Client: My target is an ANR family transcriptional regulator from Limnobaculum, possibly just one domain: MANRAFRMVSQRAVNAEKSGNYAAAYTYWHDASLLAIKPVNVWHAETRRDFCATCNRYGWGKKYAS

My starting antibody Fv is: VH: QVQLVQSGAEVKKPGSSVKVSCKASGGSSRSYVISWVRQAPGQGLEWMGWILTRLGLTNYAQKFQGRVIITADESSNTAYMELNSLKSEDTAVYYCAKLELLRDPDGRGPSAKILKIWGQGTMVTVSS VL: DIVLTQTPLSLPVSLGDQASISCRSSQSLVGSDGNSYLHWYLQKPGQSPKLLIYKVSNRLSGVPDRFSGSGSGTDFTLKISRVEAEDLGVYFCSQTIQGPIVTFGAGTKLELK

Where does it sit?

Consultant: On a mostly helical surface, around target Leu34, Leu35 and the turn leading to Pro39. H: and L: mark the antibody's heavy and light chains, each numbered sequentially; unprefixed residues are the target's. Structures and mutation effects here all come from computer prediction, not measurement.

Client: L:Ile97 grazes Ile37. Is L:I97W predicted to hold on as well as the starting design, our baseline?

Consultant: Yes, just as well. Tryptophan also only grazes Ile37, so its bulk apparently adds little.

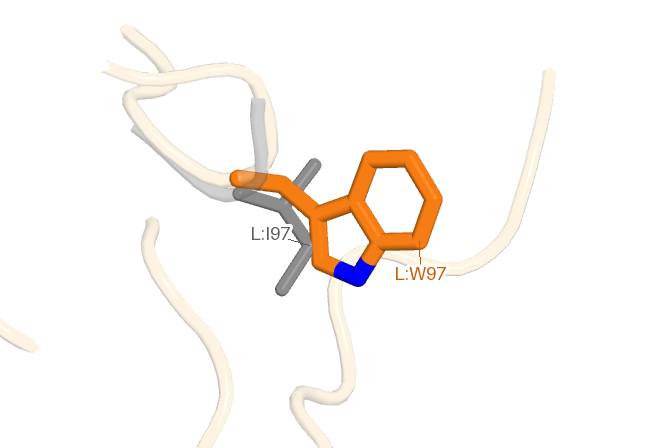
L:I97W, with no target residue near enough to draw; close-ups show old side chains gray, new ones orange and target residues blue. Each close-up shows one of several predicted models, with close polar atoms joined by dashes; the text counts only contacts that most of the models share.

Client: H:Leu99 brushes Leu34. Does H:L99I show enhanced predicted affinity?

Consultant: No, comparable. The similarly sized isoleucine keeps that light touch, and the baseline stays.

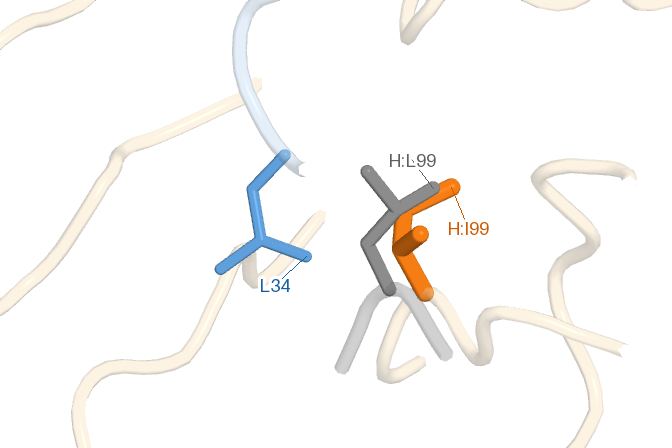
H:L99I beside Leu34.

Client: H:Ser31 hydrogen-bonds to Asp31, and L:Gln98 skims Ile37. Is H:S31K+L:Q98L expected to increase affinity?

Consultant: No, a decrease is expected. Lysine lies against Thr27 instead of pairing with Asp31, while leucine still skims Ile37. The lost hydrogen bond may matter, though neither mutation is isolated.

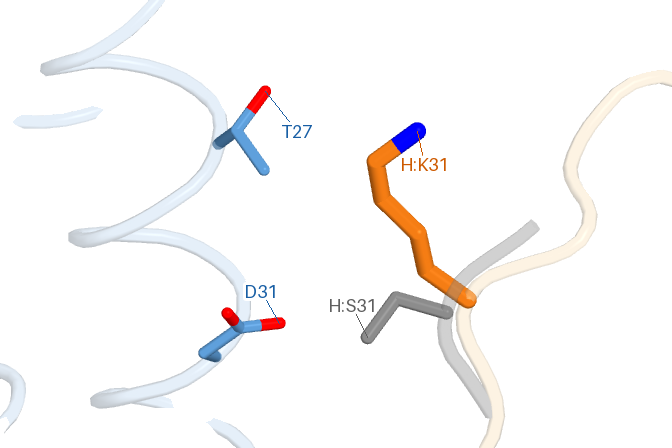
H:S31K with Thr27 and Asp31.

Client: H:Lys113 rests on Leu34 and hydrogen-bonds to the Ser33 and Ala36 backbone. Does H:K113R lose affinity?

Consultant: No, it gains predicted affinity and becomes the baseline. Arginine keeps those contacts, adds a bond to the Leu34 backbone and reaches Val42. Its broad guanidinium group probably suits the carbonyls exposed where the helix ends.

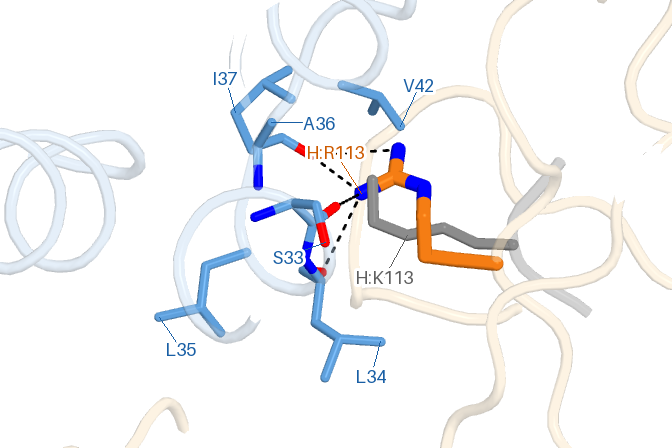
H:K113R with Ser33 through Ile37, and Val42.

Client: L:Ser36 has no steady target contact. What would you expect from L:S36T?

Consultant: Roughly unchanged binding. Threonine makes no steady contact either, so the baseline stays.

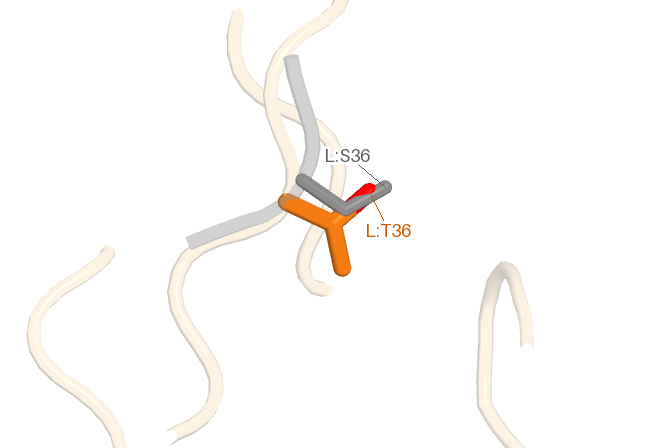
L:S36T, with no target residue near enough to draw.

Client: H:Arg113 bonds to that helix end, and L:Ile97 grazes Ile37. Does H:R113K+L:I97L hold on as well?

Consultant: No, less well in the prediction. Lysine loses the Ser33 and Leu34 backbone bonds, while leucine still grazes Ile37. Given the earlier gain from arginine alone, the reversion is the likely cause.

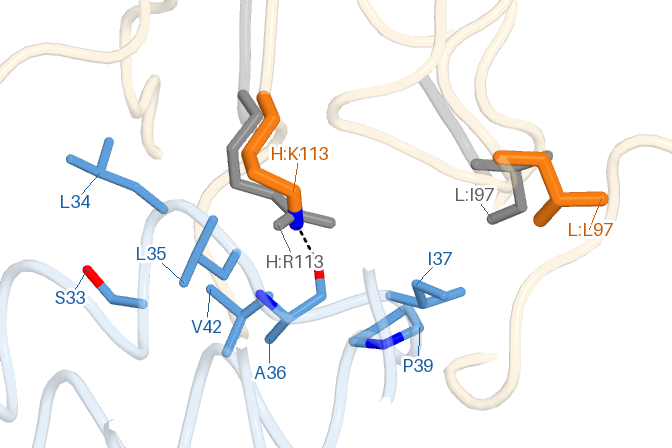
H:R113K+L:I97L with Ser33 through Ile37, Pro39 and Val42.

Client: H:Leu99 now packs against Leu34, and H:Arg103 lies near the like-charged Arg49. Does H:L99F+H:R103S enhance affinity?

Consultant: No, predicted affinity is greatly diminished. Neither new residue keeps a steady contact, and H:Arg113 loses its Ser33 and Leu34 backbone bonds. Phenylalanine may disturb the loop, and serine cannot form the salt bridge to Asp50 seen in the starting design, but their effects are inseparable.

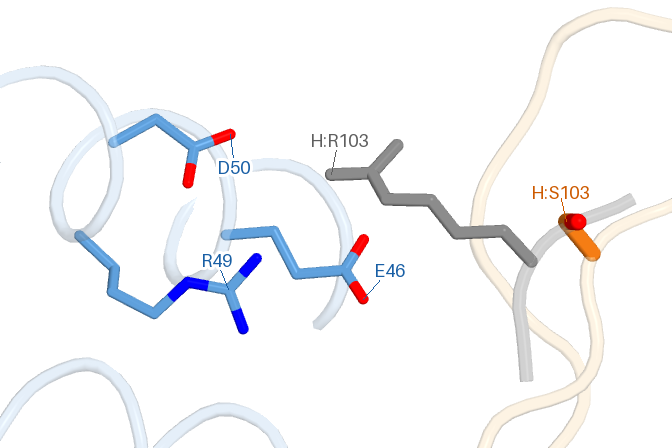
H:R103S with Glu46, Arg49 and Asp50.

Client: H:Leu52 touches Asp31, and H:Pro110 nestles against Pro39, Val42 and Trp43. Is H:L52F+H:P110V expected to increase affinity?

Consultant: No, a large decrease is expected. Both retain their contacts and phenylalanine adds Leu35, yet H:Arg113 trades its Ser33 and Leu34 backbone bonds for one to Ile37. Either mutation might be shifting the fit.

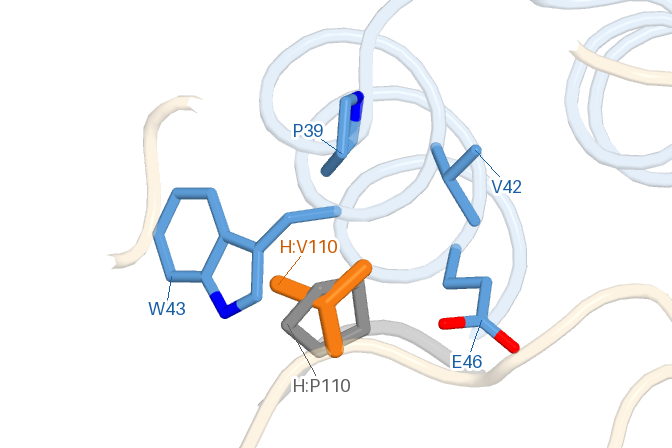
H:P110V with Pro39, Val42, Trp43 and Glu46.

Client: At that same proline, does H:P110Q alone lose affinity?

Consultant: Yes, predicted affinity is lost. Glutamine only skims Pro39 and Trp43, and neighboring H:Ser111 loses its backbone bond to Glu46. Proline's rigid ring probably both fits this hydrophobic patch and shapes the loop.

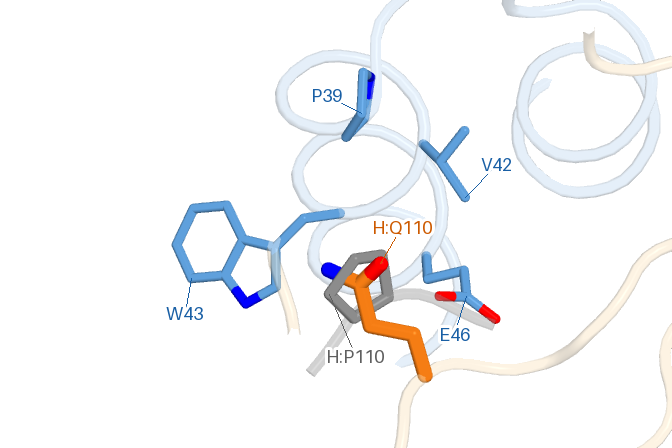
H:P110Q with Pro39, Val42, Trp43 and Glu46.

Client: L:Asp33 lies against Pro39, and L:Pro100 against Leu35. What about L:D33E+L:P100S?

Consultant: Expect weaker binding. Glutamate scarcely reaches Pro39, and serine swaps Leu35 packing for a hydrogen bond to the Leu34 backbone. That bond may not repay the packing lost across both positions.

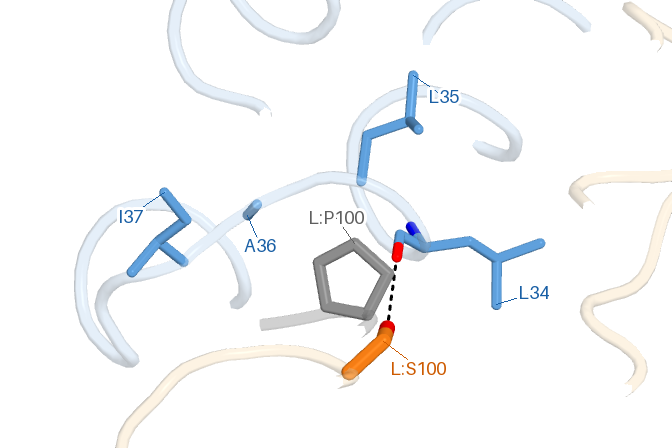
L:P100S with Leu34 through Ile37.

Client: L:Gly99 lightly touches Ala36 and Ile37. Does L:G99L hold on as well?

Consultant: No, it is predicted to hold far less well. Leucine only brushes Ile37, while heavy-chain packing on Ala5, Ser33 and Leu34 is reduced. This spot may need glycine's small size or backbone freedom.

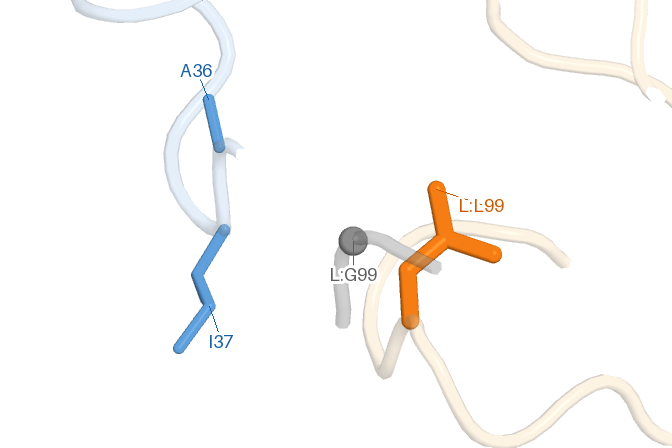
L:G99L with Ala36 and Ile37.

Client: Back to L:Pro100, on Leu35. Does L:P100M enhance affinity?

Consultant: No, predicted affinity is diminished. Methionine touches both Leu34 and Leu35, but H:Leu57 leaves Ala5 and Met8, and H:Leu99 leaves Leu34. The same losses accompanied serine, suggesting that proline helps seat the antibody.

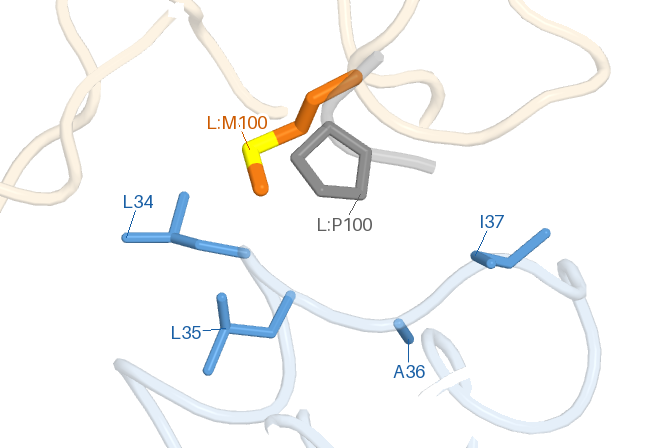
L:P100M with Leu34 through Ile37.

Client: L:Ser32 hydrogen-bonds to the Val40 backbone. Is L:S32V expected to increase affinity?

Consultant: No, a decrease is expected. Valine meets Pro39 and Trp43 but cannot make the hydroxyl's bond, and L:Tyr37 comes off Pro39. That bond also vanished harmlessly with L:S36T, so its loss is probably not the whole explanation.

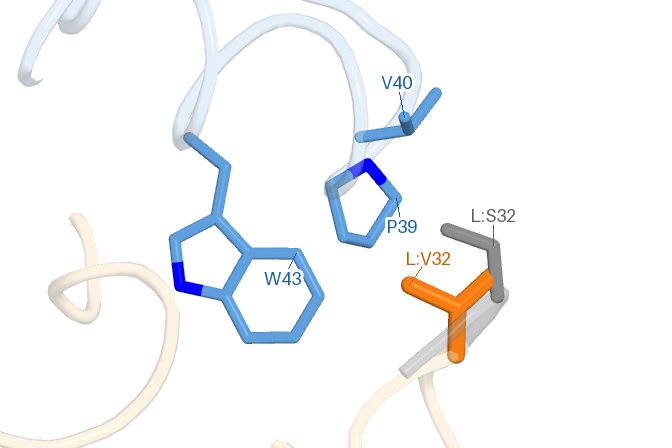
L:S32V with Pro39, Val40 and Trp43.

Client: H:Leu52 touches Asp31, and L:Pro100 touches Leu35. Does H:L52P+L:P100F lose affinity?

Consultant: Yes, the predicted loss is large. No reliable bound arrangement emerges, so contacts cannot explain it. Adding one proline and removing another could distort both loops.

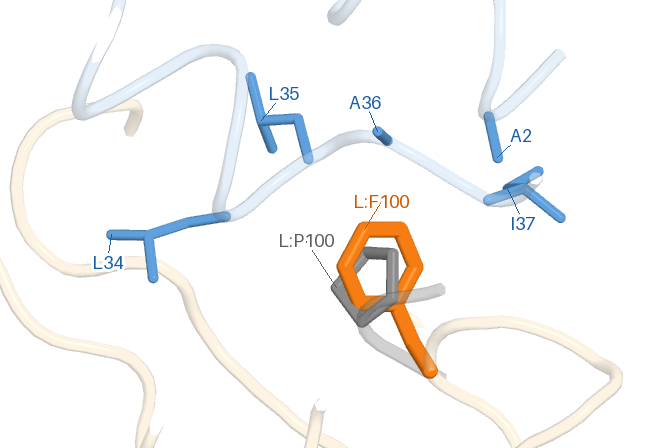
L:P100F with Ala2 and Leu34 through Ile37.

Client: H:Val33 sits on Leu34, and L:Gln98 skims Ile37. What would you expect from H:V33I+L:Q98H?

Consultant: Roughly unchanged binding, so the baseline stays. Isoleucine preserves the hydrophobic contact, and histidine remains marginal to the interface.

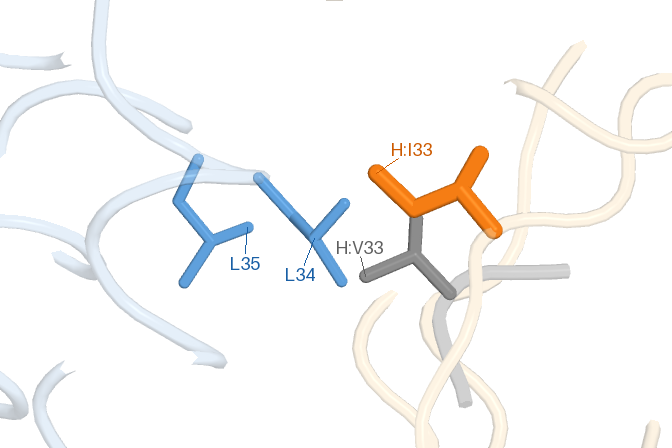
H:V33I with Leu34 and Leu35.

Client: Take H:Val33, on Leu34, with L:Tyr37, on Pro39. Does H:V33R+L:Y37S hold on as well?

Consultant: No, far less well in the prediction. Arginine bonds to the Leu34 backbone instead of packing, and serine loses Pro39. Both replace nonpolar contact with polar groups, and either could be responsible.

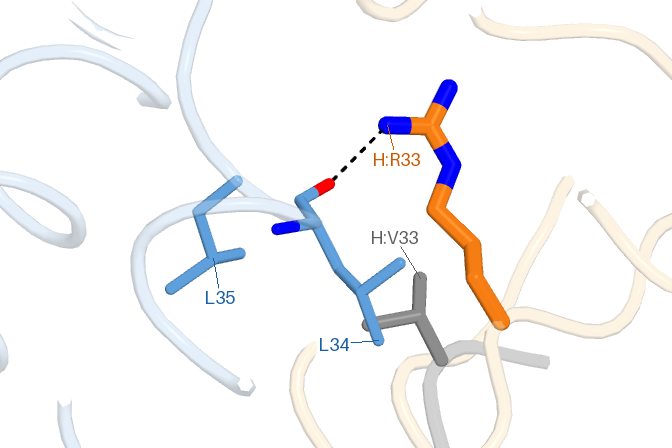
H:V33R with Leu34 and Leu35.

Client: H:Ile114 has no steady target contact, and L:Gly31 brushes Pro39. Does H:I114A+L:G31N enhance affinity?

Consultant: Yes, predicted affinity is enhanced, making this mutant the baseline. Asparagine packs against Pro39 and hydrogen-bonds to the Ile37 backbone, although L:Tyr37 leaves Pro39 and L:Ser32 loses its Val40 bond. The new contacts may help, but alanine, still without steady contact, could act through loop shape.

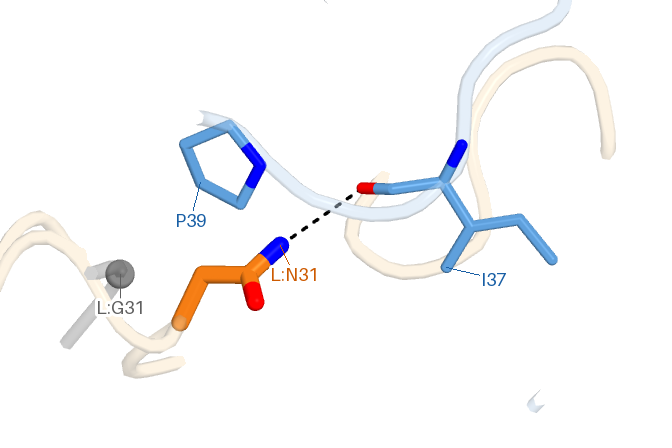
L:G31N with Ile37 and Pro39.

Client: H:Asn59 has no steady target contact, and L:Ile97 grazes Ile37. Is H:N59Q+L:I97M expected to increase affinity?

Consultant: Yes, an increase is expected, and both are kept. The longer glutamine just reaches Met1 and Ala2, methionine grazes Ile37, and L:Tyr37 returns to Pro39. These modest changes do not clearly explain the gain or assign it to either mutation.

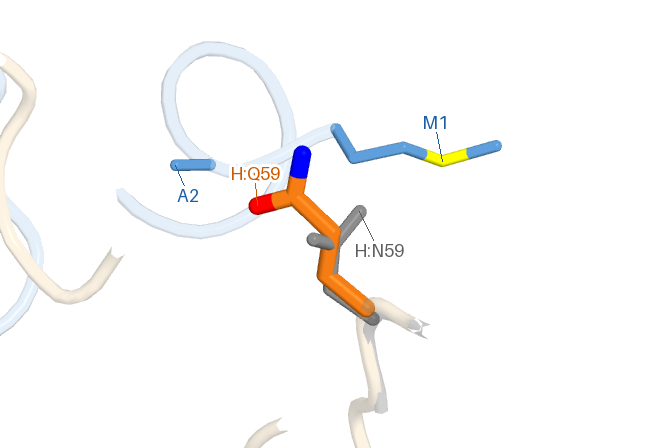
H:N59Q with Met1 and Ala2.

Client: Which design is best overall?

Consultant: That last mutant, H:N59Q+H:K113R+H:I114A+L:G31N+L:I97M relative to the start. It has a confidently modelled interface and far better predicted binding than the original: VH: QVQLVQSGAEVKKPGSSVKVSCKASGGSSRSYVISWVRQAPGQGLEWMGWILTRLGLTQYAQKFQGRVIITADESSNTAYMELNSLKSEDTAVYYCAKLELLRDPDGRGPSARALKIWGQGTMVTVSS VL: DIVLTQTPLSLPVSLGDQASISCRSSQSLVNSDGNSYLHWYLQKPGQSPKLLIYKVSNRLSGVPDRFSGSGSGTDFTLKISRVEAEDLGVYFCSQTMQGPIVTFGAGTKLELK

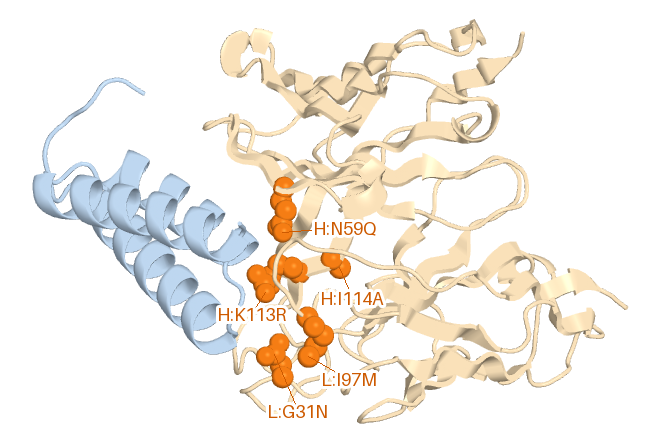
The final complex, target pale blue and binder pale orange, with side chains that differ from the start as orange spheres.

Client: What does this target want from a binder?

Consultant: The predictions favor moderately sized nonpolar side chains around Leu34 and Leu35, from H:Val33, H:Leu99, H:Leu101 and L:Pro100, with the larger H:Trp50 alongside. They favor arginine at H:113 for the Ser33, Leu34 and Ala36 backbone, the clearest individual gain. Around Pro39, the best design places H:Pro110, L:Asn31, L:Asp33 and L:Tyr37. Its polar contacts pair H:Ser31 with Asp31, H:Ser111 with Glu46 and H:Arg103 with Asp50.

L:Ile97 and L:Ser36 look more tolerant. The predictions argue against replacing H:Pro110 or L:Pro100, putting bulk at L:Gly99 or making L:Ser32 hydrophobic, and, less certainly, against trading nonpolar packing for polar groups. A new contact often fails to improve predicted binding when existing ones are displaced.